Engineer: What stands out on the target's surface at this site?

Analyst: An exposed tyrosine in a loop, which several parts of the binder touch at once. The target is a 4'-phosphopantetheinyl transferase domain-containing protein from Bacteroidota, and the binder is a nanobody, whose three variable loops are CDR1, CDR2 and CDR3. Structures and binding effects alike are computed here, not measured.

Engineer: These are the sequences, each numbered straight along its chain.

Target: MPISQIQKFEDGSILGLWRISETIDDLIPLAILTHDELEQLYKFKSATRQLHWLAWRALIHRIAPSSPFSLIYDNNGKPFPNDYSFQLSVSHSGNWASCLINPTHPVGLDIEAIQERVLKVKERFLSSEELEYFLSLGNDPLIFTILWSTKEAVFKYIGRKGVDIRQQIKIEPFSPLVSHTFYVNIRDNLNHNRLMLNWENIDDKYLIVYTL
Starting binder: QVQLQESGGGLVQAGGSLRLSCAASGNTSSIAFVGWYRQAPGKERELVASILDDGRTDYADSVKGRFTISRDNAKNTVYLQMNSLKPEDTAVYYCAAKLGTPFFGRLIPNPNEIYWGQGTQVTVSS

Computed backbone of the complex, before any changes:
């Protein structure tokens, strides 16, 4: 059972989640590697990193199986299909790999472990206004992990360097205890987008945030 | 709307070279992707080389090291230099362009806005 969940959305987006239980040797044929990619696999120094990398590649090929494509990478290591046939975001943490695709518009997603460490760095990724509001809901690792994952997912959605995640990505007030759907405002001098996102628990230890 | 015109095909002996051209006209500033595809008789059309709006290129394994894609922005023309040609390279070659929409300093291609040239025949004799 190589895929735990595939979810399709009305806008053509497809979200895939893979709980990794396979060996590296089991995943290699599913990942459909080129020669260069196989060489990259053996440069990774940890089995966990090899498993993550293989799993999200296998997941991408499963979700878009009908058309042959190769993955190419930008200067930041972000993958995309060589024929630009879809937009793509990947994330992995622990035993989880995930990807989100859409045929016509950008996507972003992030999986994170829910950990108290996030509380020590919340000022680094949140604006003063965001801190004031969300602290009023409690100094809760779940809440601030959702916010961190949101900044990461939206950063991937934008897909360029130089984004100030504190000031250019503003999370609208919401209560994660009652709502799984929420909004983010993205702005620079020329662009202004309001973006809808979802968050979910994957299991007791992990959550996912993804663009809709 | 974009119009694409291929040229440069023909008959060549194995080991020889050809250079294909894909001249684009119309809304060329919105082109996010140009690909060279080929289709041999009885086979599916396959992507052999591509160039993105940021200049990055990719190649099918079967042509890597032998084919080179390049772009001349002043002429709105994409080239495919084909060296060390083999009989199995025999096909109709098509260029295709995908248009994109501006998004935070990049183009987001719409895969449903694909424009094709008419094709040019390449025949490699043994």
């Amino acid at each position: 059972m190589p895929i735990s969940q595939i979810q399709k959305f009305e806008d053509g987006s497809i979200l895939g989640l893979w709980r990794i239980s396979e060996t590296i040797d089991d995943l290699i044929p599913l990942a459909i590697l080129t020669h260069d990619e196989l060489e990259q696999l053996y440069k990774f120094k940890s089995a966990t990193r090899q498993l993550h990398w293989l799993a999200w590649r296998a997941l991408i090929h499963r979700i878009a199986p009908s058309s042959p494509f190769s993955l190419i990478y930008d200067n930041n290591g972000k993958p995309f299909p060589n024929d630009y046939s879809f937009q793509l975001s990947v994330s992995h943490s622990g035993n989880w790999a995930s990807c989100l695709i859409n045929p016509t518009h950008p996507v972003g997603l992030d999986i994170e472990a829910i950990q108290e460490r996030v509380l020590k760095v919340k000022e680094r990724f949140l604006s003063s206004e965001e801190l004031e509001y969300f602290l009023s809901l409690g100094n809760d690792p779940l809440i601030f992990t959702i916010l961190w994952s949101t900044k990461e997912a939206v950063f991937k959605y934008i897909g360029r360097k130089g984004v100030d995640i504190r000031q250019q990505i503003k999370i609208e007030p919401f209560s994660p205890l009652v709502s799984h759907t929420f909004y983010v405002n993205i702005r620079d001098n020329l662009n202004h987008n309001r973006l809808m996102l979802n968050w979910e628990n994957i299991d007791d230890k992990y959550l996912i945030v993804y663009t809709l | 709307q974009v119009q694409l015109q291929e040229s440069g095909g023909g008959l060549v002996q194995a080991g020889g070279s050809l250079r294909l051209s894909c001249a684009a006209s119309g809304n060329t500033s919105s082109i996010a992707f140009v690909g060279w595809y080929r289709q041999a008789p009885g086979k599916e059309r396959e992507l052999v080389a591509s160039i993105l709006d940021d200049g990055r290129t990719d190649y099918a394994d079967s042509v890597k090291g032998r084919f080179t894609i390049s772009r001349d922005n002043a002429k709105n023309t994409v080239y495919l230099q084909m060296n060390s040609l083999k009989p199995e390279d025999t096909a109709v070659y098509y260029c295709a362009a995908k248009l994109g929409t501006p998004f935070f300093g990049r183009l987001i291609p719409n895969p449903n806005e694909i424009y094709w040239g008419q094709g040019t025949q390449v025949t490699v004799s043994s």

Analyst: The tyrosine is target Tyr84. Binder Ala32, Phe33, Leu52 and Pro109 lie against it, and binder Asp53 hydrogen-bonds to it. Further along, binder Phe103 and Phe104 cover target Ile158 and its neighbours, while binder Arg56 and Arg106 hydrogen-bond to target backbone.

Engineer: The first variant makes one edit in CDR2, aspartate 58 to asparagine. What happens?

Analyst: Predicted affinity is about level, so the starting design remains the current lead. Asp58 touches target Ile72 and Asn82 and hydrogen-bonds to Asn82. Asn58 keeps only the Ile72 contact. Asparagine is similar in size but uncharged, and the lost hydrogen bond probably counts for little here.

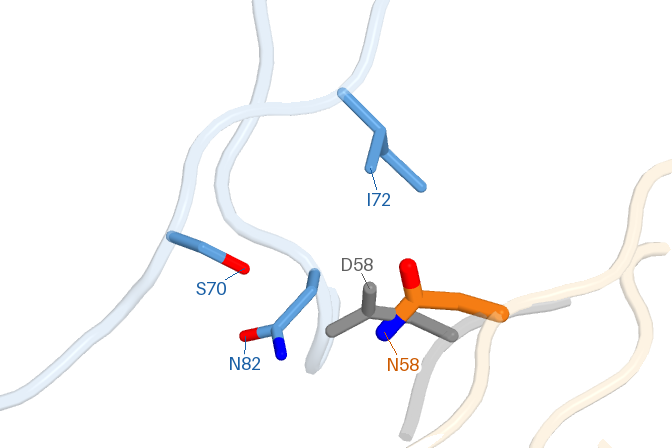
Aspartate 58 to asparagine, with the old side chain in gray, the new one in orange and target Ser70, Ile72 and Asn82 in blue. The close-ups each come from a single predicted structure, whose polar contacts are dashed; the text goes by what most predictions agree on, which may be fewer bonds.

Engineer: Next come three CDR3 edits together: lysine 98 to arginine, leucine 107 to phenylalanine and asparagine 112 to serine.

Analyst: Computed binding goes up by a large margin, and all three edits carry forward in the new current lead. Arg98 keeps lysine's hydrogen bond to the backbone of target Asp83 and also lies against Tyr84, perhaps because arginine is larger. Ser112 sits lightly by target Pro103 and Thr104, and Phe107 has no steady contact. Elsewhere, binder Arg106 gains a salt bridge with target Asp74. Nothing here separates the three contributions.

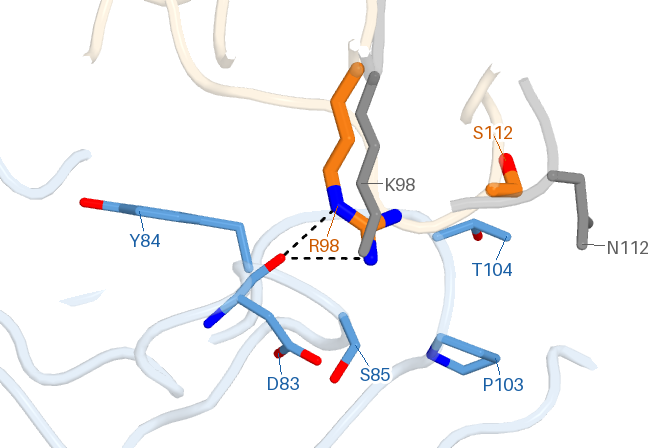
Lysine 98 to arginine and asparagine 112 to serine, beside target Asp83, Tyr84, Ser85, Pro103 and Thr104.

Engineer: On that lead, what does phenylalanine 103 to tyrosine do in CDR3?

Analyst: It is predicted to be harmless, with no real gain, so Phe103 stays. Both side chains cover target Pro106, Tyr157 and Ile158. Tyr103 adds a hydrogen bond to the backbone of Tyr157. The shared aromatic ring likely explains why the swap is tolerated; the extra bond brings no visible benefit.

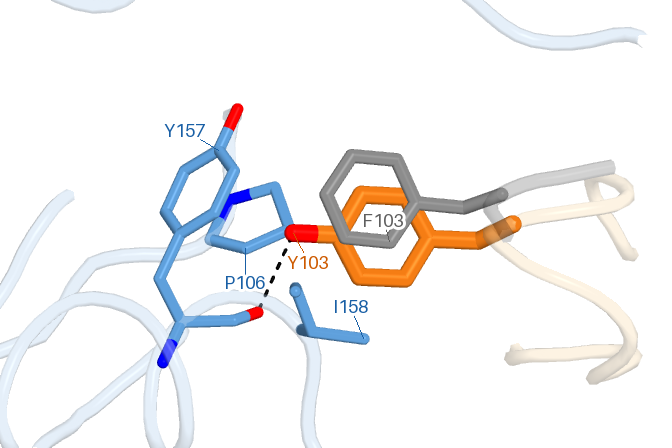
Phenylalanine 103 to tyrosine, beside target Pro106, Tyr157 and Ile158.

Engineer: The neighbouring variant is glycine 105 to isoleucine, also in CDR3.

Analyst: Predicted binding is far weaker, and the current lead is unchanged. Gly105 only grazes target Arg160, so little direct contact is at stake. With Ile105 the model no longer places the binder reliably. A likely reason is bulk: glycine has no side chain, and isoleucine has a branched one to fit in.

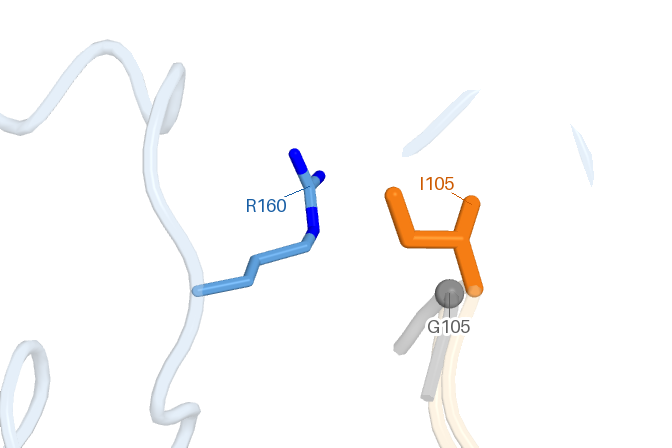
Glycine 105 to isoleucine, beside target Arg160.

Engineer: What if three CDR3 edits are combined: phenylalanine 104 to isoleucine, glycine 105 to threonine and proline 109 to isoleucine?

Analyst: The combination is predicted to be very harmful, and none of it is kept. In the lead, Phe104 reaches target Ile158, Ile186, Asp188 and Asn193, and its own backbone hydrogen-bonds to Arg160. Pro109 rests on Tyr84. The variant has no dependable placement, so its new contacts can't be read. Losing the aromatic ring at 104 may contribute, but the edits aren't separated.

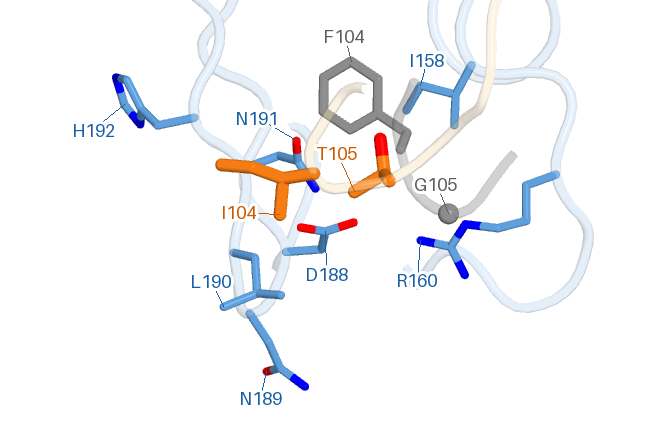
Phenylalanine 104 to isoleucine and glycine 105 to threonine, laid onto the earlier design's pose near target Ile158, Arg160 and Asp188 to His192.

Engineer: Another triple variant takes phenylalanine 33 to leucine in CDR1, with phenylalanine 104 to alanine and serine 112 to arginine in CDR3.

Analyst: Computed binding goes down steeply, so the lead stands. Phe33 covers target Asp83 and Tyr84, and Phe104 fills the area around Ile158 and Ile186. Both edits shrink a side chain and remove a ring, a plausible cost in buried surface. Ser112 makes only slight contact with Pro103 and Thr104. The binding pose becomes uncertain, and blame can't be divided.

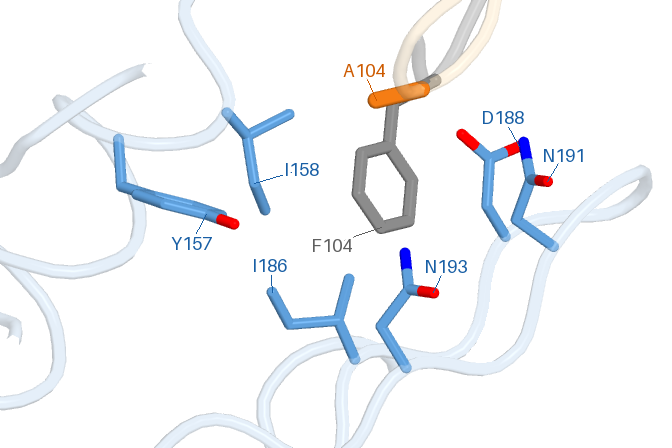
Phenylalanine 104 to alanine, beside target Tyr157, Ile158, Ile186, Asp188, Asn191 and Asn193.

Engineer: Now CDR3 again: glycine 105 to arginine, arginine 106 to histidine and serine 112 to asparagine.

Analyst: Predicted affinity falls heavily, and the lead keeps all three original residues. Arg106 is well engaged: it has a salt bridge with target Asp74, a hydrogen bond to the backbone of Ile158, and contact with Gly159 and Arg160. Histidine is shorter and usually carries less positive charge, so it probably replaces those contacts poorly. Arg105 would also bring positive charge near Arg160. The joint result doesn't tell these effects apart.

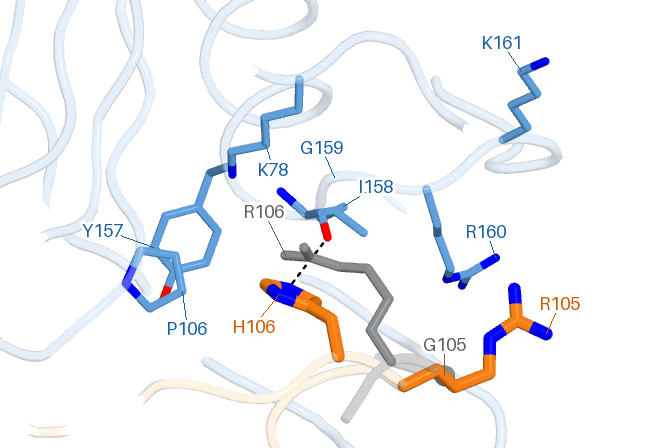
Arginine 106 to histidine and glycine 105 to arginine, beside target Lys78, Pro106 and Tyr157 to Lys161.

Engineer: And phenylalanine 103 to leucine, proline 109 to tyrosine and serine 112 to tyrosine, all in CDR3?

Analyst: Predicted binding is much weaker, and the lead doesn't change. Phe103 covers Pro106, Tyr157 and Ile158, Pro109 touches Tyr84, and Ser112 sits at the edge by Pro103 and Thr104. Two of the edits add a large ring where a small residue sat, so crowding is a reasonable suspicion. With no trustworthy pose for the variant, it remains only that.

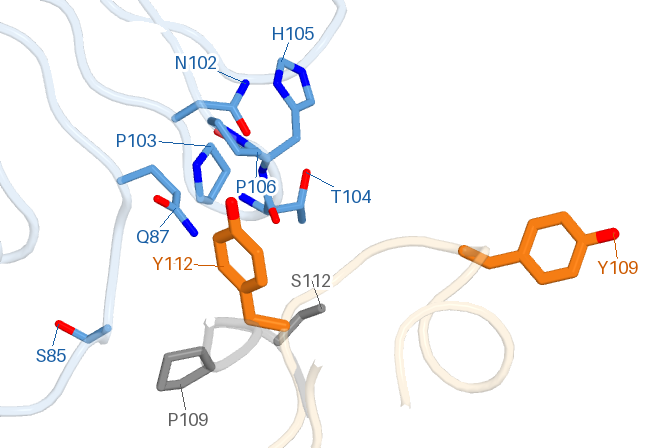
Proline 109 to tyrosine and serine 112 to tyrosine, laid onto the earlier design's pose near target Ser85, Gln87 and Asn102 to Pro106.

Engineer: Back in CDR2, what does aspartate 53 to serine do alone?

Analyst: It is predicted to be helpful, a plain gain, and Ser53 joins the current lead. Asp53 bonds to Tyr84 in the starting model, but in the lead it has no steady target contact, and neither does Ser53. The one gain is in CDR3, where Arg106 adds a hydrogen bond to the backbone of target Gly159. The contacts don't show how residue 53 would cause that.

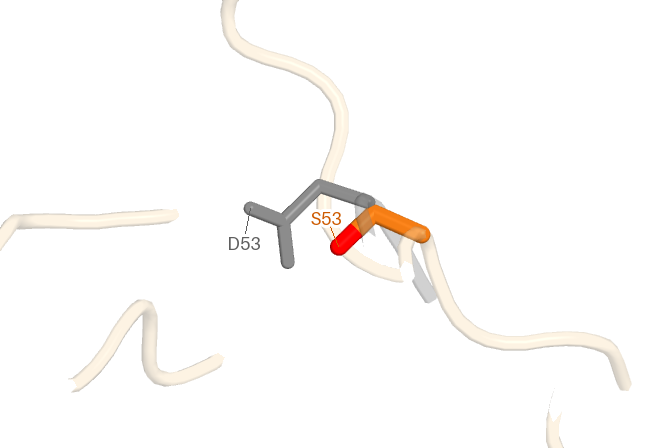
Aspartate 53 to serine, with no target residue close enough to be drawn.

Engineer: With Ser53 in place, the next variant combines glycine 105 to aspartate, arginine 106 to glutamine and isoleucine 108 to phenylalanine.

Analyst: Computed binding drops far below the lead, which stays. Glutamine is uncharged, so it can't form Arg106's salt bridge with Asp74, a likely part of the loss. Ile108 lies against target Phe80, and Gly105 has no steady contact. The model can't settle how this variant docks, so the shares of 105 and 108 stay unknown.

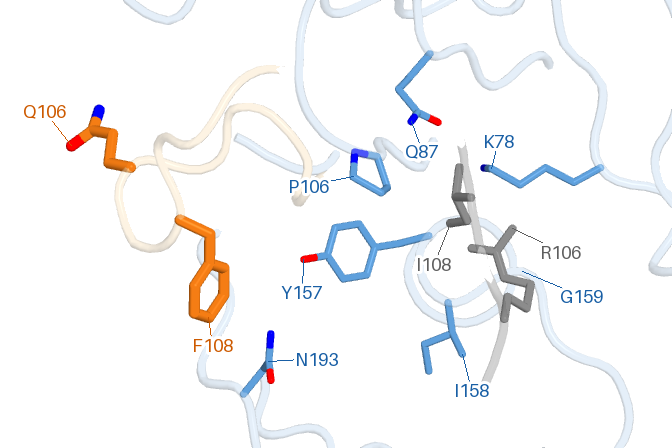
Arginine 106 to glutamine and isoleucine 108 to phenylalanine, laid onto the earlier design's pose near target Lys78, Gln87, Pro106, Tyr157, Ile158, Gly159 and Asn193.

Engineer: What about phenylalanine 33 to leucine, arginine 56 to lysine and arginine 106 to phenylalanine, one in each CDR?

Analyst: The set is predicted to be strongly harmful and is dropped. Arg56 hydrogen-bonds to the backbone of target Tyr73 and touches Asp74 and Asn75. Lysine keeps its charge, but phenylalanine at 106 has none to offer Asp74. That lost charge is a sensible suspect, though not an isolated one, and the variant's pose is unreliable.

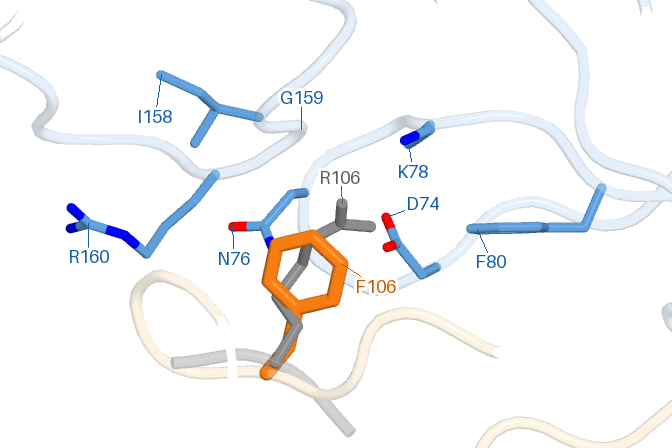
Arginine 106 to phenylalanine, beside target Asp74, Asn76, Lys78, Phe80 and Ile158 to Arg160.

Engineer: Arginine 98 to tryptophan is a single edit in CDR3. Does a big aromatic work there?

Analyst: No, predicted affinity falls a long way, and Arg98 stays. Arg98 hydrogen-bonds to the backbone of Asp83 and lies along Tyr84 and Ser85. Tryptophan is large and aromatic but lacks the positive charge, which probably matters beside Asp83. The model gives Trp98 no settled position.

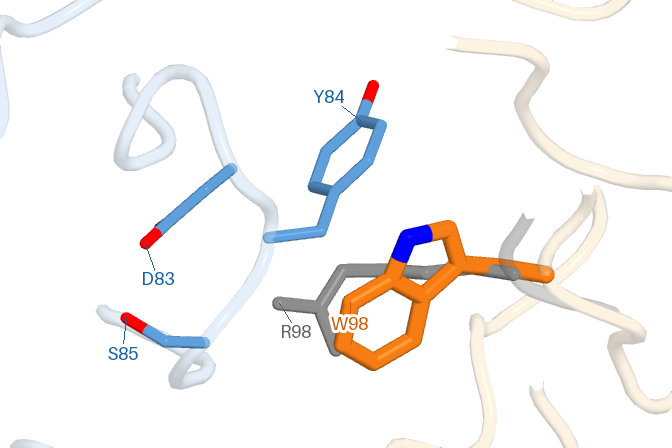
Arginine 98 to tryptophan, beside target Asp83, Tyr84 and Ser85.

Engineer: Then arginine 56 to tyrosine and aspartate 58 to histidine in CDR2, with phenylalanine 103 to arginine in CDR3?

Analyst: Predicted binding is far weaker, and the lead holds. This time the pose can be read. Tyr56 only brushes Tyr73, losing the hydrogen bond and the contacts with Asp74 and Asn75. His58 touches Asn82 without the hydrogen bond. Arg103 bonds to Tyr157 and keeps Pro106, but loses Ile158, where a charged side chain is likely a poor match. The three losses arrive together.

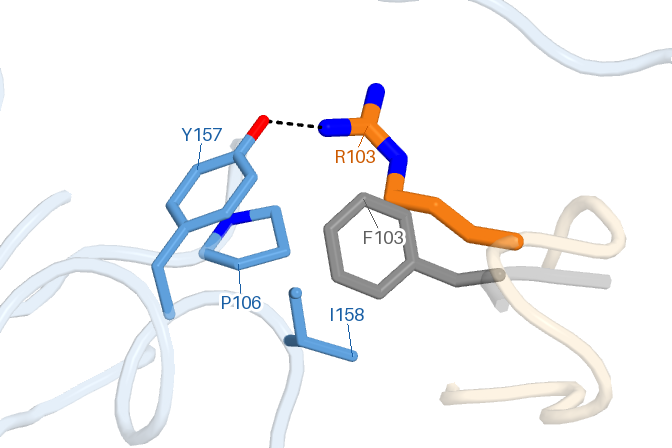
Phenylalanine 103 to arginine, beside target Pro106, Tyr157 and Ile158.

Engineer: How does the site take phenylalanine 104 to aspartate by itself?

Analyst: Badly: computed binding goes down by a large amount, and Phe104 remains. It lies against Ile158, Ile186, Asn191 and Asn193. Aspartate is small and negatively charged, so it probably suits the two isoleucines poorly. No confident placement remains for the variant.

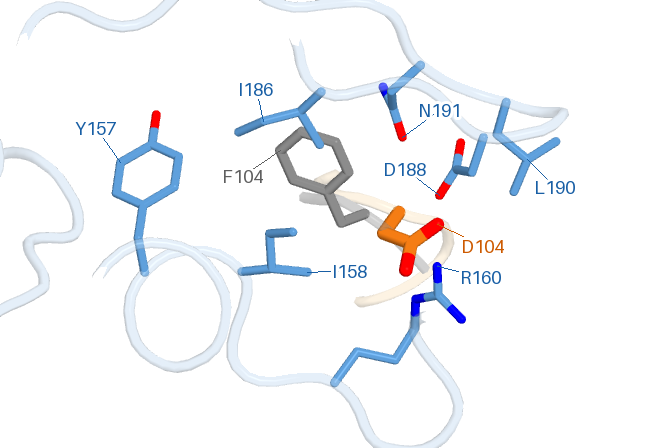
Phenylalanine 104 to aspartate, laid onto the earlier design's pose near target Tyr157, Ile158, Arg160, Ile186, Asp188, Leu190 and Asn191.

Engineer: And phenylalanine 33 to arginine, alone in CDR1?

Analyst: It is predicted to be very harmful, so Phe33 stays. Yet Arg33 still touches Asp83 and Tyr84 and even gains a hydrogen bond to the backbone of Asn82. The only listed loss is Arg98's contact with Ser85. These contacts don't explain so large a drop.

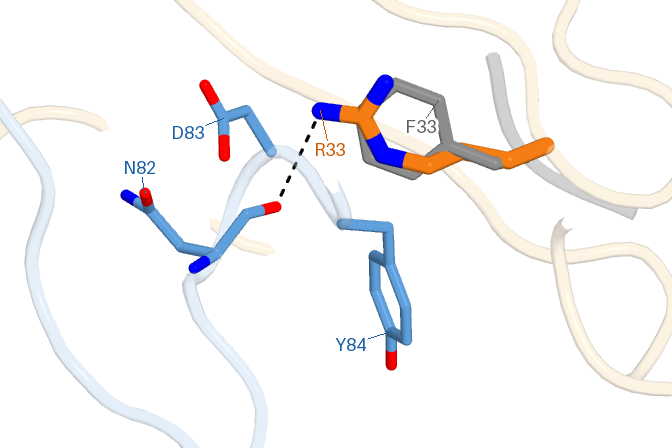
Phenylalanine 33 to arginine, beside target Asn82, Asp83 and Tyr84.

Engineer: One more CDR3 combination: arginine 106 to alanine, proline 109 to isoleucine and proline 111 to isoleucine.

Analyst: Predicted affinity plunges, and the lead is kept. Alanine removes Arg106's charge and reach, a probable cost at Asp74. Pro109 sits on Tyr84, and Pro111 touches Ser85, Phe86, Gln87, Pro103 and Thr104. The variant's docking is too uncertain to say what either isoleucine does.

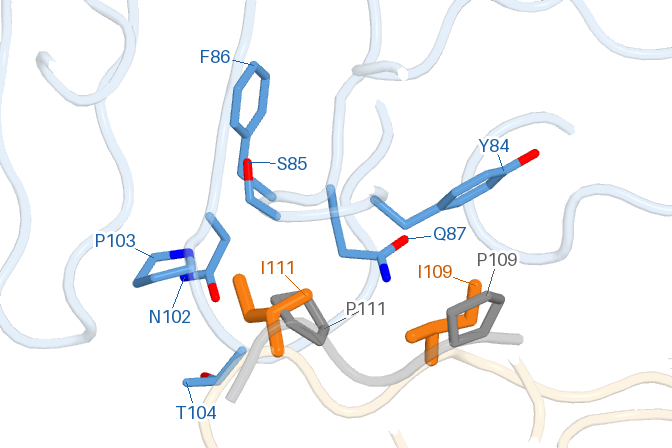
Proline 111 to isoleucine and proline 109 to isoleucine, beside target Tyr84 to Gln87 and Asn102 to Thr104.

Engineer: Which design stands as the overall best?

Analyst: The one carrying serine 53, arginine 98, phenylalanine 107 and serine 112. Its predicted binding is far stronger than the starting design's.

Final binder: QVQLQESGGGLVQAGGSLRLSCAASGNTSSIAFVGWYRQAPGKERELVASILSDGRTDYADSVKGRFTISRDNAKNTVYLQMNSLKPEDTAVYYCAARLGTPFFGRFIPNPSEIYWGQGTQVTVSS

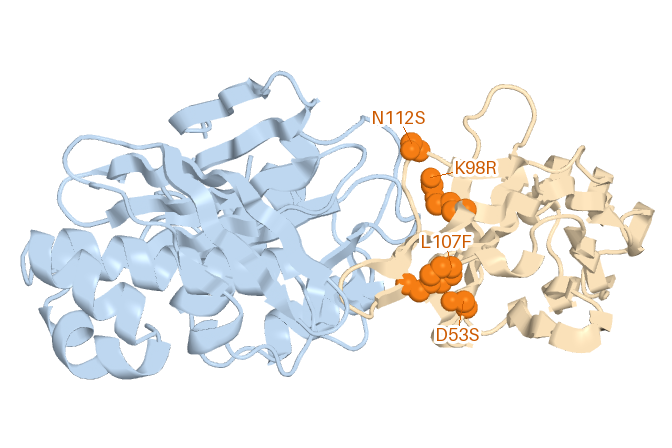
The whole final complex, with the target in pale blue, the binder in pale orange and the side chains that differ from the start as orange spheres.

Engineer: So what does this target want from a binder?

Analyst: The predictions favor aromatic residues at 103 and 104, over Ile158 and its neighbours. Tyrosine serves as well as phenylalanine at 103. At 104, aspartate alone is very damaging, and alanine and isoleucine appear only in failing combinations. Phenylalanine is also favored at 33, beside Tyr84, where arginine alone does badly.

Engineer: And the charged positions?

Analyst: Arginine is favored at 98, near Asp83, and tryptophan is to be avoided there. Arginine also looks right at 106, facing Asp74: histidine, glutamine, phenylalanine and alanine all sit in losing variants, though never alone. Arg56 makes good contacts, but its replacements are likewise untested singly. At 58, asparagine does about as well as aspartate.

Engineer: What about the small residues?

Analyst: Keep glycine at 105, since isoleucine alone is costly there. Prolines 109 and 111 are sensible to keep, with less certainty, because their edits always come in groups. Serine is favored at 53 even without a contact to explain it. At 112, serine belongs to the best design, but its own share is unknown, as is that of phenylalanine 107.